# Editing a minibinder against a DNA polymerase epsilon subunit 4-like protein

The target is a putative DNA polymerase epsilon subunit 4-like protein from an animal, possibly just one domain of it. The site spans helices and loops, mixing hydrophobic side chains with charged ones.

Target sequence: MESEKVNEVIAEKAERLTRLPLTRVKAIMKMDPELCMASQEAVFLVAKSTELFVSALAKEAYKFTQQGKKKTMQKKDVESSVEAVDAFAFLEGTLE

The binder is a helical protein of 89 residues, and each variant edits the best design so far.

Starting binder: SSSLSSSEKLKKAAAILKKKGDDDEAVKEAFELLEEVDEKELTAEELWDALQPIAKAAFGSASSSSSSPEALLRIMFRTIKRAVKEYLQ

Backbone model:
Amino acid sequence: MESEKVNEVIAEKAERLTRLPLTRVKAIMKMDPELCMASQEAVFLVAKSTELFVSALAKEAYKFTQQGKKKTMQKKDVESSVEAVDAFAFLEGTLE
Amino acid sequence: SSSLSSSEKLKKAAAILKKKGDDDEAVKEAFELLEEVDEKELTAEELWDALQPIAKAAFGSASSSSSSPEALLRIMFRTIKRAVKEYLQ
């Protein structure tokens, strides 16, 4: 079984979703009107948590891409993972 | 030497922040643990379970005004939503 090549393809495709730079995450946070003040460490903790979470989402979504025998993750693959994983339920409706 | 798995590092960081989330030294210790986490070793549920106490603690020291921990969690999840939406456009 050549599982190494399948894992490499999954990791490569999931990488597109996880290439969110910390500077962009910080910029998105600062747009939120409820954000009053945050220490540098608090901002970095949230940004790191976001990065980890997006990686998990990409990993789960790419499983549906593979089931559809596609090479490129589509929006519907992410929607399918949101329906399948309780931890992603807060994303329902966001992708429309 | 102590070699913690990514799951153990994540749980330890969350526990530190839950107990001492407004202590700058504790926040730094938790941050260092999270930097060593390899997300490929974690399930979505492990991340979800740790994410909430980490987010609550991270914003606890930044907001001494009437902001609730729920408000800070909303900011974090809105940030995730916007980031995902921008990436998938």

All structures and outcomes are computed rather than measured, with changes in binding reflecting how a prediction model rates each interface.

## Lys85Asn and Leu88Lys

What do these edits at the end of helix 4 do? They are expected to hurt. Lys85 grazes the target's Thr94, and Leu88 rests against its Val78 and Leu95. The variant cannot be placed reliably. A charge may suit that hydrophobic patch poorly, though neither edit is tested alone.

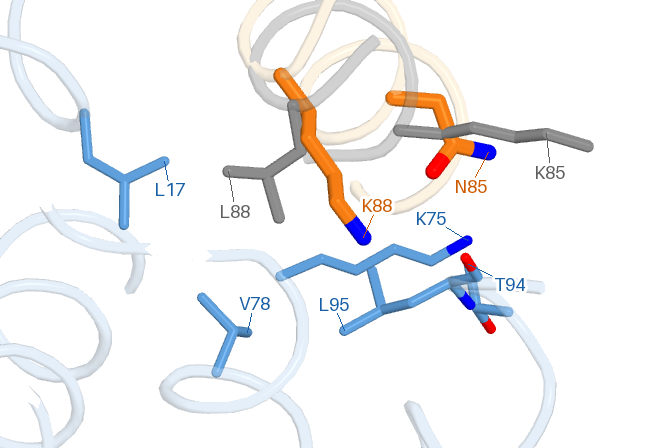
Leu88Lys and Lys85Asn, laid onto the earlier pose near the target's Val78, Thr94 and Leu95, with old side chains gray, new ones orange and target residues blue. These views use one predicted model apiece and draw its polar contacts as dashes; the text follows the consensus of the predictions, so the two can differ.

## Phe31Leu

How does leucine compare with phenylalanine in helix 2? The edit is predicted to be helpful and is carried forward. Both side chains lie against the target's Phe44 and Leu45, so the contacts do not explain the gain. The smaller, flexible leucine may fit more comfortably.

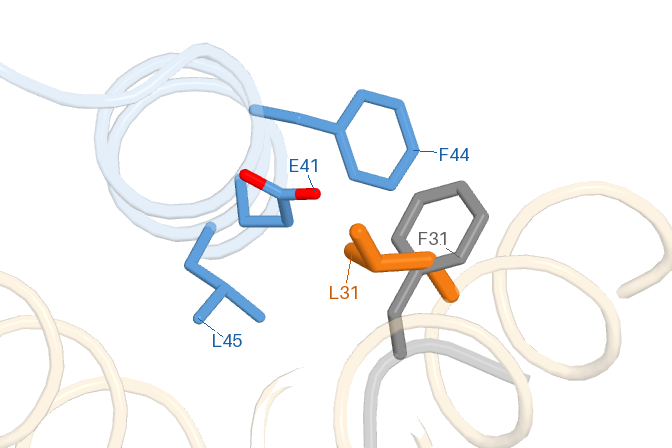
Phe31Leu beside the target's Glu41, Phe44 and Leu45.

## Ser66Tyr

What does an aromatic ring do in this loop? The predicted effect is negative. Ser66 has no steady partner, and tyrosine only brushes the target's Leu35 and Cys36. Meanwhile the binder's Met76 loses the target's Val46, perhaps a poor trade.

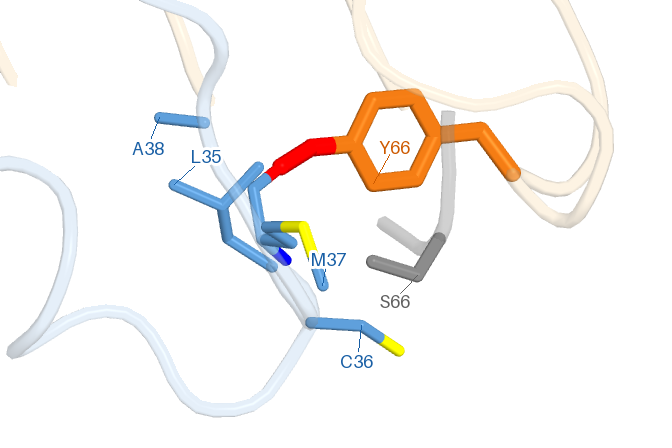
Ser66Tyr near the target's Leu35 and Cys36, with the old binder laid onto the new pose.

## Leu33Ala and Leu47Ile

What follows from changing leucines in helices 2 and 3? The variant ranks worse, and its placement is uncertain. Leu33 has no steady target contact, while Leu47 meets the target's Leu52. Alanine could weaken the binder's own fold, or isoleucine could fit badly.

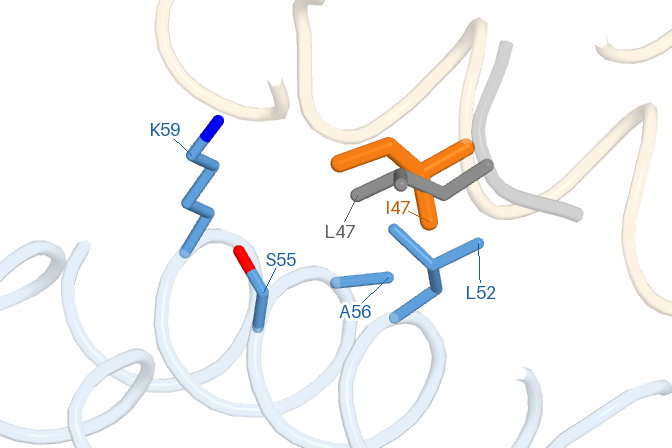
Leu47Ile near the target's Leu52, Ser55 and Ala56.

## Leu10Lys and Arg82Glu

How do new charges in helices 1 and 4 fare? They are predicted to be harmful, leaving no dependable pose. Leu10 makes no lasting target contact, and Arg82 leans on the target's Ile28. Glutamate might be repelled by the target's nearby Asp32, or lysine might unsettle the fold.

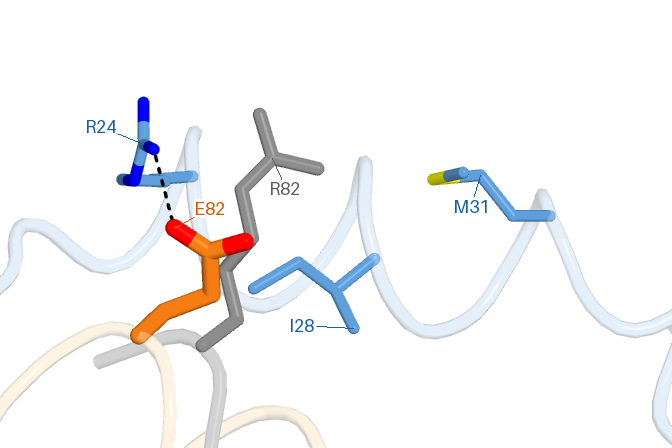
Arg82Glu near the target's Arg24, Ile28 and Met31.

## Glu39Ser and Ser66Ile

What comes of editing two loops together? The pair is predicted to be harmless, ranking about level, and is not kept. Glu39 touches the target's Ser55, whereas Ser39 hydrogen-bonds to it and meets its Leu52. Ile66 reaches the target's Glu34, which the binder's Ile75 releases. Gains and losses may cancel.

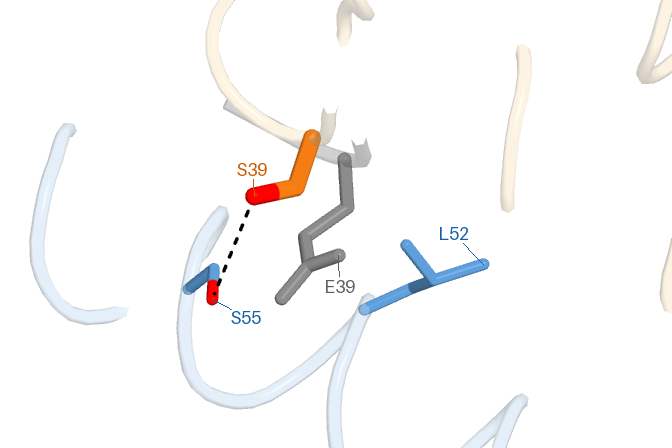
Glu39Ser beside the target's Leu52 and Ser55, with the old binder laid onto the new pose.

## Lys28Leu and Met76Ala

How does the design respond to these edits in helices 2 and 4? It is inferior by the score. Leu28 sits more firmly against the target's Glu41 than lysine does, but cannot complement its charge. Ala76 loses methionine's contact with the target's Val46, and the binder's Ile80 leaves the target's Phe90. Either edit could be responsible.

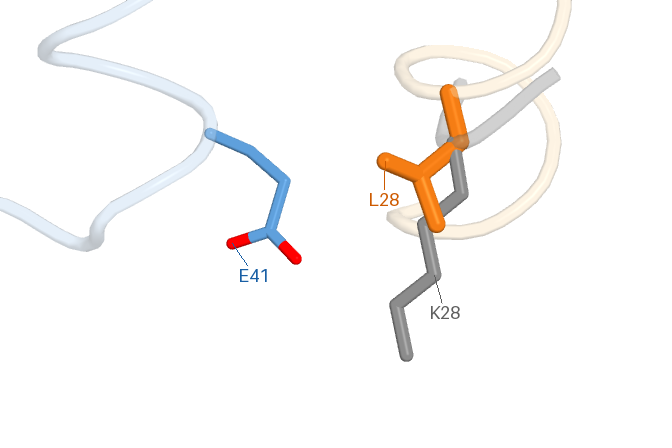
Lys28Leu beside the target's Glu41.

## Leu31Phe and Thr79Leu

What if phenylalanine returns to helix 2 while helix 4 gains a leucine? The variant ranks far worse and has no reliable placement. Leu31 meets the target's Phe44 and Leu45, and Thr79 skims its Ile28 and Met29. The starting design docks with Phe31, so Leu79 probably adds to the cost of reverting.

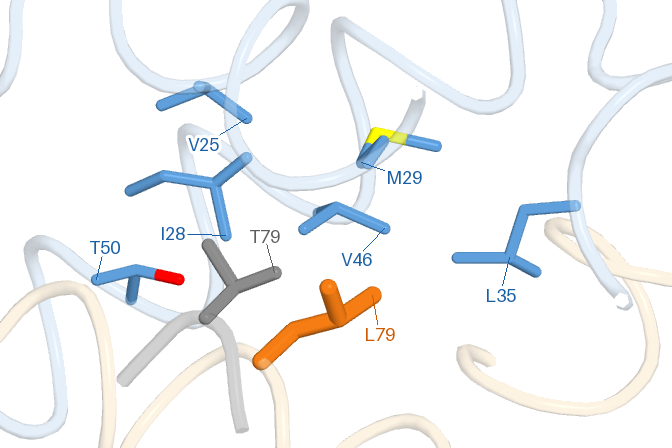
Thr79Leu among the target's Ile28, Met29, Leu35 and Val46.

## Met76Ile

Are these hydrophobic residues interchangeable in helix 4? The swap is expected to hurt. Met76 nestles against the target's Val46, but with isoleucine the pose becomes uncertain. Since the alanine variant also falls behind, methionine's long, unbranched reach may matter.

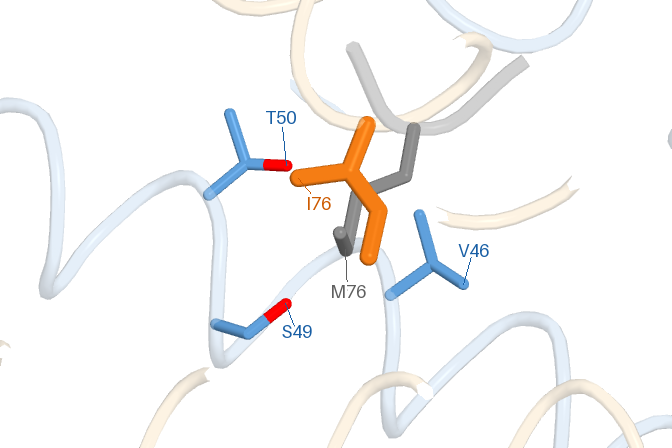
Met76Ile near the target's Val46, Ser49 and Thr50.

## Arg74Glu and Thr79Gln

What do these polar swaps in helix 4 achieve? The predicted effect is roughly neutral, and neither is kept. Glu74 gives up arginine's salt bridge to the target's Glu34. Gln79 goes beyond threonine's light touch, meeting the target's Met29 and Val46 and hydrogen-bonding to its Asp32, which may compensate. Size alone therefore seems not to explain the Leu79 result.

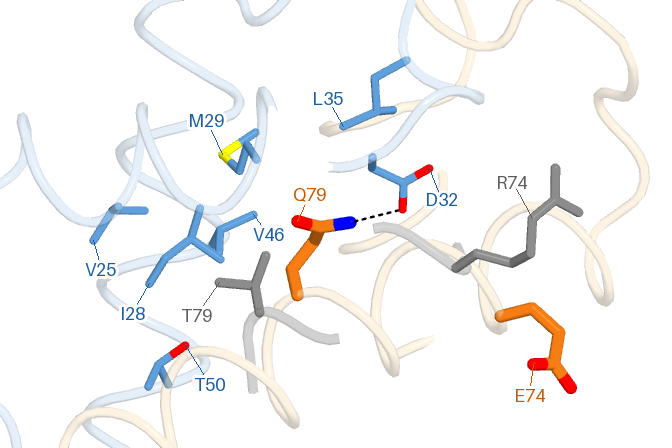
Thr79Gln and Arg74Glu, with the target's Met29, Asp32 and Val46.

## Ile80Val

Does one methylene group in helix 4 matter? Removing it is predicted to be harmful. Ile80 lies against the target's Phe53 and Phe90, while the valine variant cannot be docked with confidence. Valine may be too short to fill this hydrophobic space.

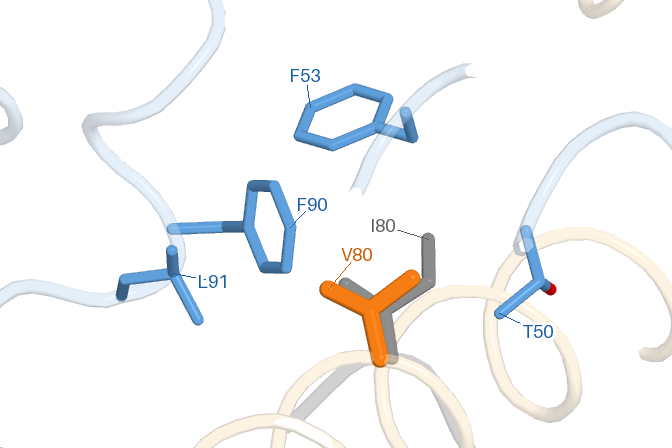
Ile80Val near the target's Phe53, Phe90 and Leu91.

## Asp24Ser and Trp48Phe

How do smaller residues in helices 2 and 3 fare? The variant is far superior by the score, and both edits are carried forward. Asp24 has no steady partner, whereas Ser24 hydrogen-bonds to the target's Glu41, which aspartate would tend to repel. Phe48 keeps tryptophan's contact with the target's Ala87 and adds its Phe90.

Elsewhere, the binder's Leu51 gains the target's Phe90, and the binder's Val84 gains the target's Val54 and Thr94, although the binder's Arg74 loses its salt bridge. Closer seating is plausible, but the credit cannot be divided.

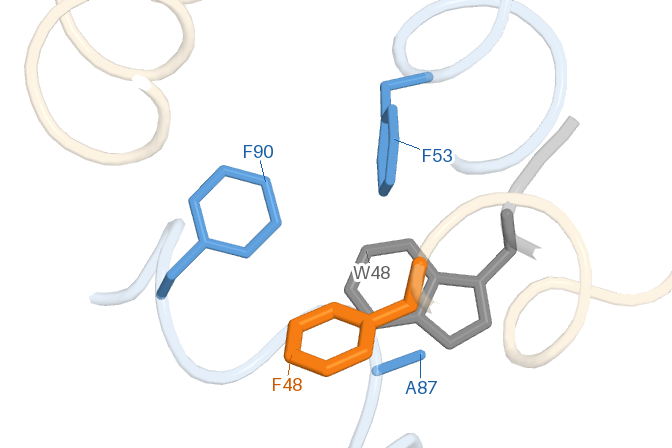
Trp48Phe beside the target's Phe53, Ala87 and Phe90.

## Ala30Ile

What does extra bulk do in helix 2? The predicted effect is strongly negative. Ala30 has no steady target contact, and isoleucine merely grazes the target's Leu45. The pose shifts, Ser24 of the binder loses its hydrogen bond, and the binder's Glu45 approaches the like-charged Asp86 of the target. Crowding is a possible cause.

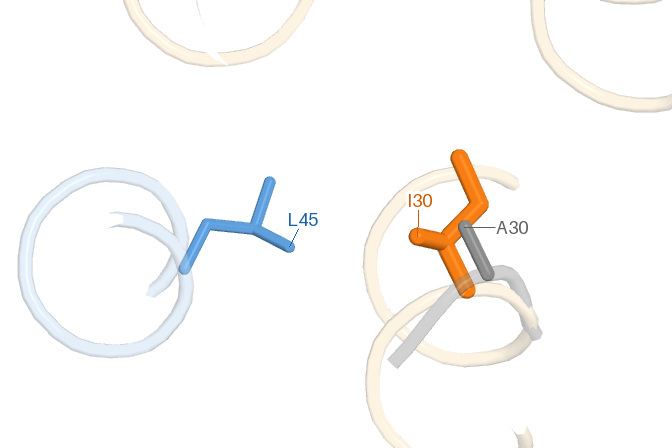
Ala30Ile beside the target's Leu45.

## Leu51Met and Val84His

What happens with these edits in helices 3 and 4? They are expected to hurt considerably. Met51 keeps leucine's contact with the target's Phe53 but loses its Phe90. His84 abandons valine's partners, the target's Val54, Leu91 and Thr94, and only brushes its Leu17 and Lys75. Both edits appear to thin the hydrophobic interface.

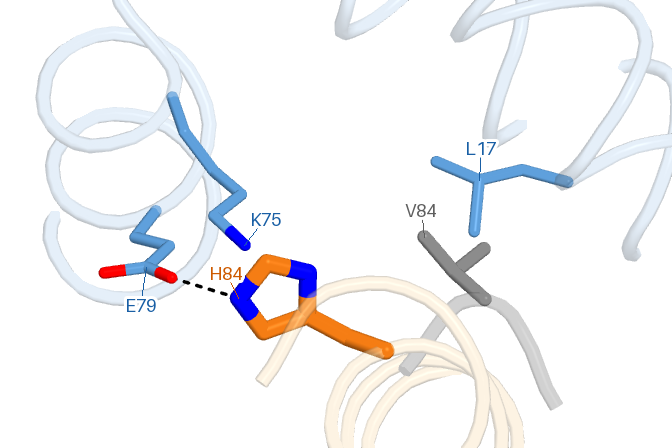
Val84His near the target's Leu17, Lys75 and Glu79, with the old binder laid onto the new pose.

## Phe77His and Tyr87Ala

What comes of replacing two aromatics in helix 4? The variant ranks better, and both edits are kept. His77, like phenylalanine, rests on the target's Phe90. Ala87 retains the target's Leu20 but sheds tyrosine's contacts with its Thr18 and Val54, while the binder's Glu86 settles against the target's Arg24. Less bulk may ease the fit, though the contacts offer no clear explanation.

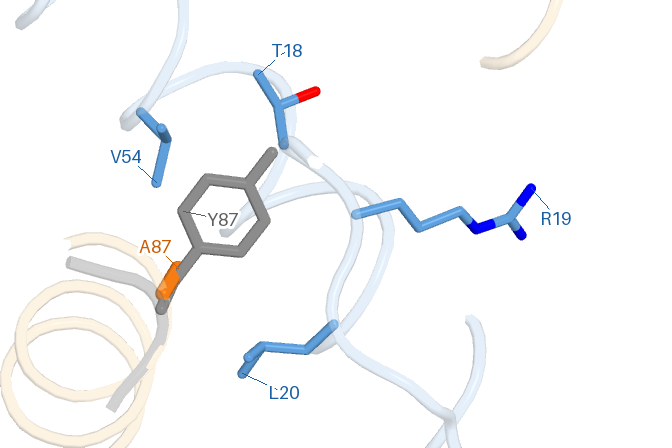
Tyr87Ala near the target's Thr18, Leu20 and Val54.

## Leu17Glu

How does an acid fare in helix 1? It is predicted to be harmful. Leucine's faint contact with the target's Leu45 disappears, as do the binder's Ser24 hydrogen bond and its Glu35 salt bridge to the target's Lys48. Leu17 may help hold helix 2 in position.

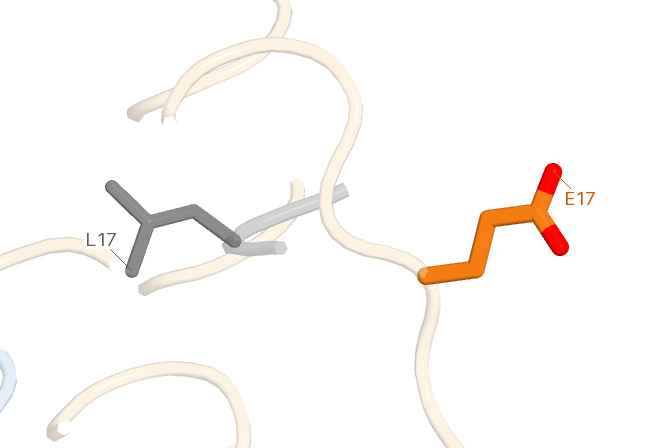
Leu17Glu, with the old binder laid onto the new pose and no target residue close enough to draw.

## Glu39Asp and Phe48Leu

What do smaller side chains do in this loop and helix 3? The variant is far inferior by the score, and the pose moves. Asp39 loses the target's Leu52 but hydrogen-bonds to its Ser55 and, through the backbone, its Lys59. Leu48 keeps the target's Ala87 but trades its Phe90 for Phe53, Ala56 and Phe88. The binder's Glu35 salt bridge also breaks, so the new contacts may reflect poorer seating.

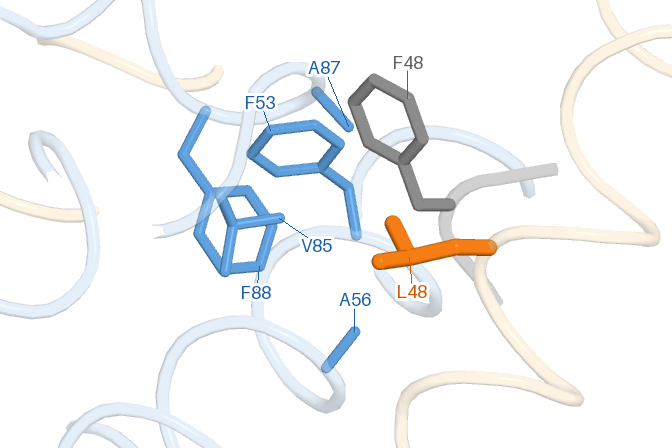
Phe48Leu among the target's Phe53, Ala56, Ala87 and Phe88, with the old binder laid onto the new pose.

## Glu39Ile and Ile75Arg

What if a loop loses a charge and helix 4 gains one? The predicted effect is negative. Ile39 keeps the target's Leu52 and Ser55 and adds its Ala56. Arg75 leaves the target's Leu35 for its Asp32 and Glu34, forming a salt bridge with the latter. The binder's Arg78 and Ser64 lose their bonds to that glutamate, so the new bridge may just displace existing ones.

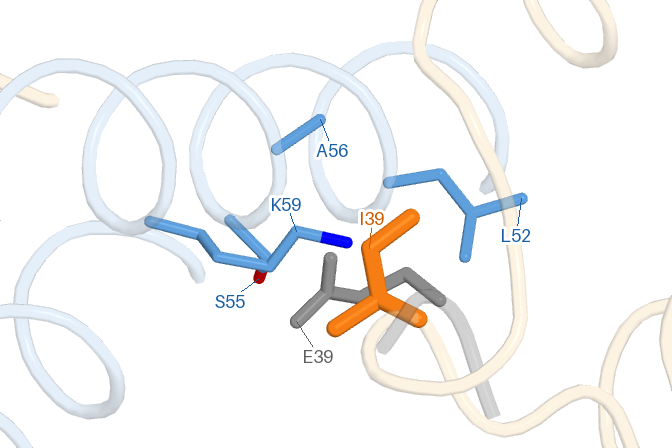
Glu39Ile near the target's Leu52, Ser55 and Ala56.

## Glu39Ile and Ala50Phe

How does the same loop edit fare with a ring added to helix 3? The variant ranks far worse. Ile39 now keeps the target's Ser55 but not its Leu52, and position 50 has no steady target contact before or after. The binder's Ser24 and Ala62 lose hydrogen bonds, and its Leu51 leaves the target's Phe90. Phe50 may distort the binder, but Ile39 could share the blame.

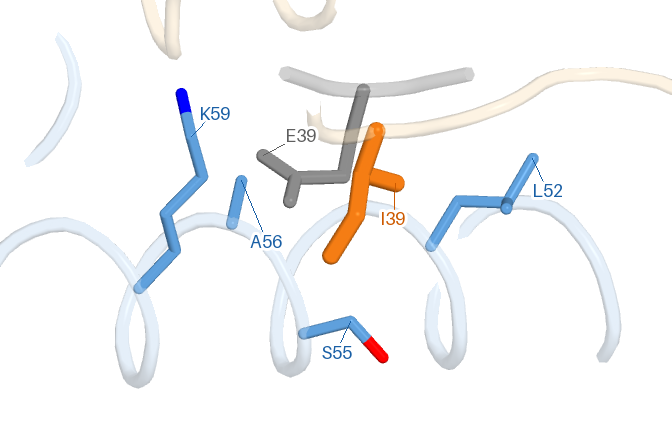
Glu39Ile with the target's Leu52, Ser55, Ala56 and Lys59.

## The resulting design

The best design overall carries Asp24Ser, Phe31Leu, Trp48Phe, Phe77His and Tyr87Ala. It ranks far better than the start, with a confidently predicted interface.

Final binder: SSSLSSSEKLKKAAAILKKKGDDSEAVKEALELLEEVDEKELTAEELFDALQPIAKAAFGSASSSSSSPEALLRIMHRTIKRAVKEALQ

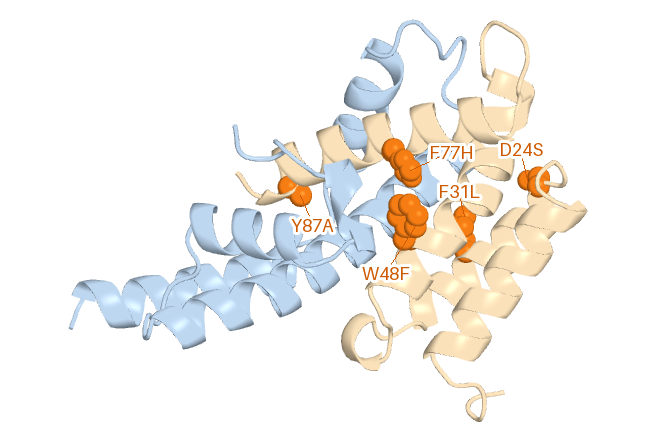
The final complex, with the target pale blue, the binder pale orange and side chains that differ from the start as orange spheres.

## What this target wants

The predictions favor well-fitted hydrophobic side chains. The binder's Phe48, Leu51 and Ile80 gather around the target's Phe90. Leucine suits binder position 31, against the target's Phe44 and Leu45, and methionine suits position 76, against its Val46. The binder's Val84 and Leu88 extend this surface to the target's Val54, Leu91 and Leu95.

Polar partners complete the modelled interface. The binder's Ser24 pairs with the target's Glu41, and its Glu35 with the target's Lys48, while its Arg78 and Arg82 face the acidic loop containing the target's Asp32. His77 and Ala87 are favored together in the binder, though untested separately.

The predictions discourage isoleucine at binder positions 30 and 76, valine at 80, tyrosine at 66 and glutamate at 17. Paired edits also suggest caution with leucine at 48 or 79, bulk at 50, and polar residues at 84 or 88. Above all, they disfavor gaining a local contact at the cost of the surrounding fit.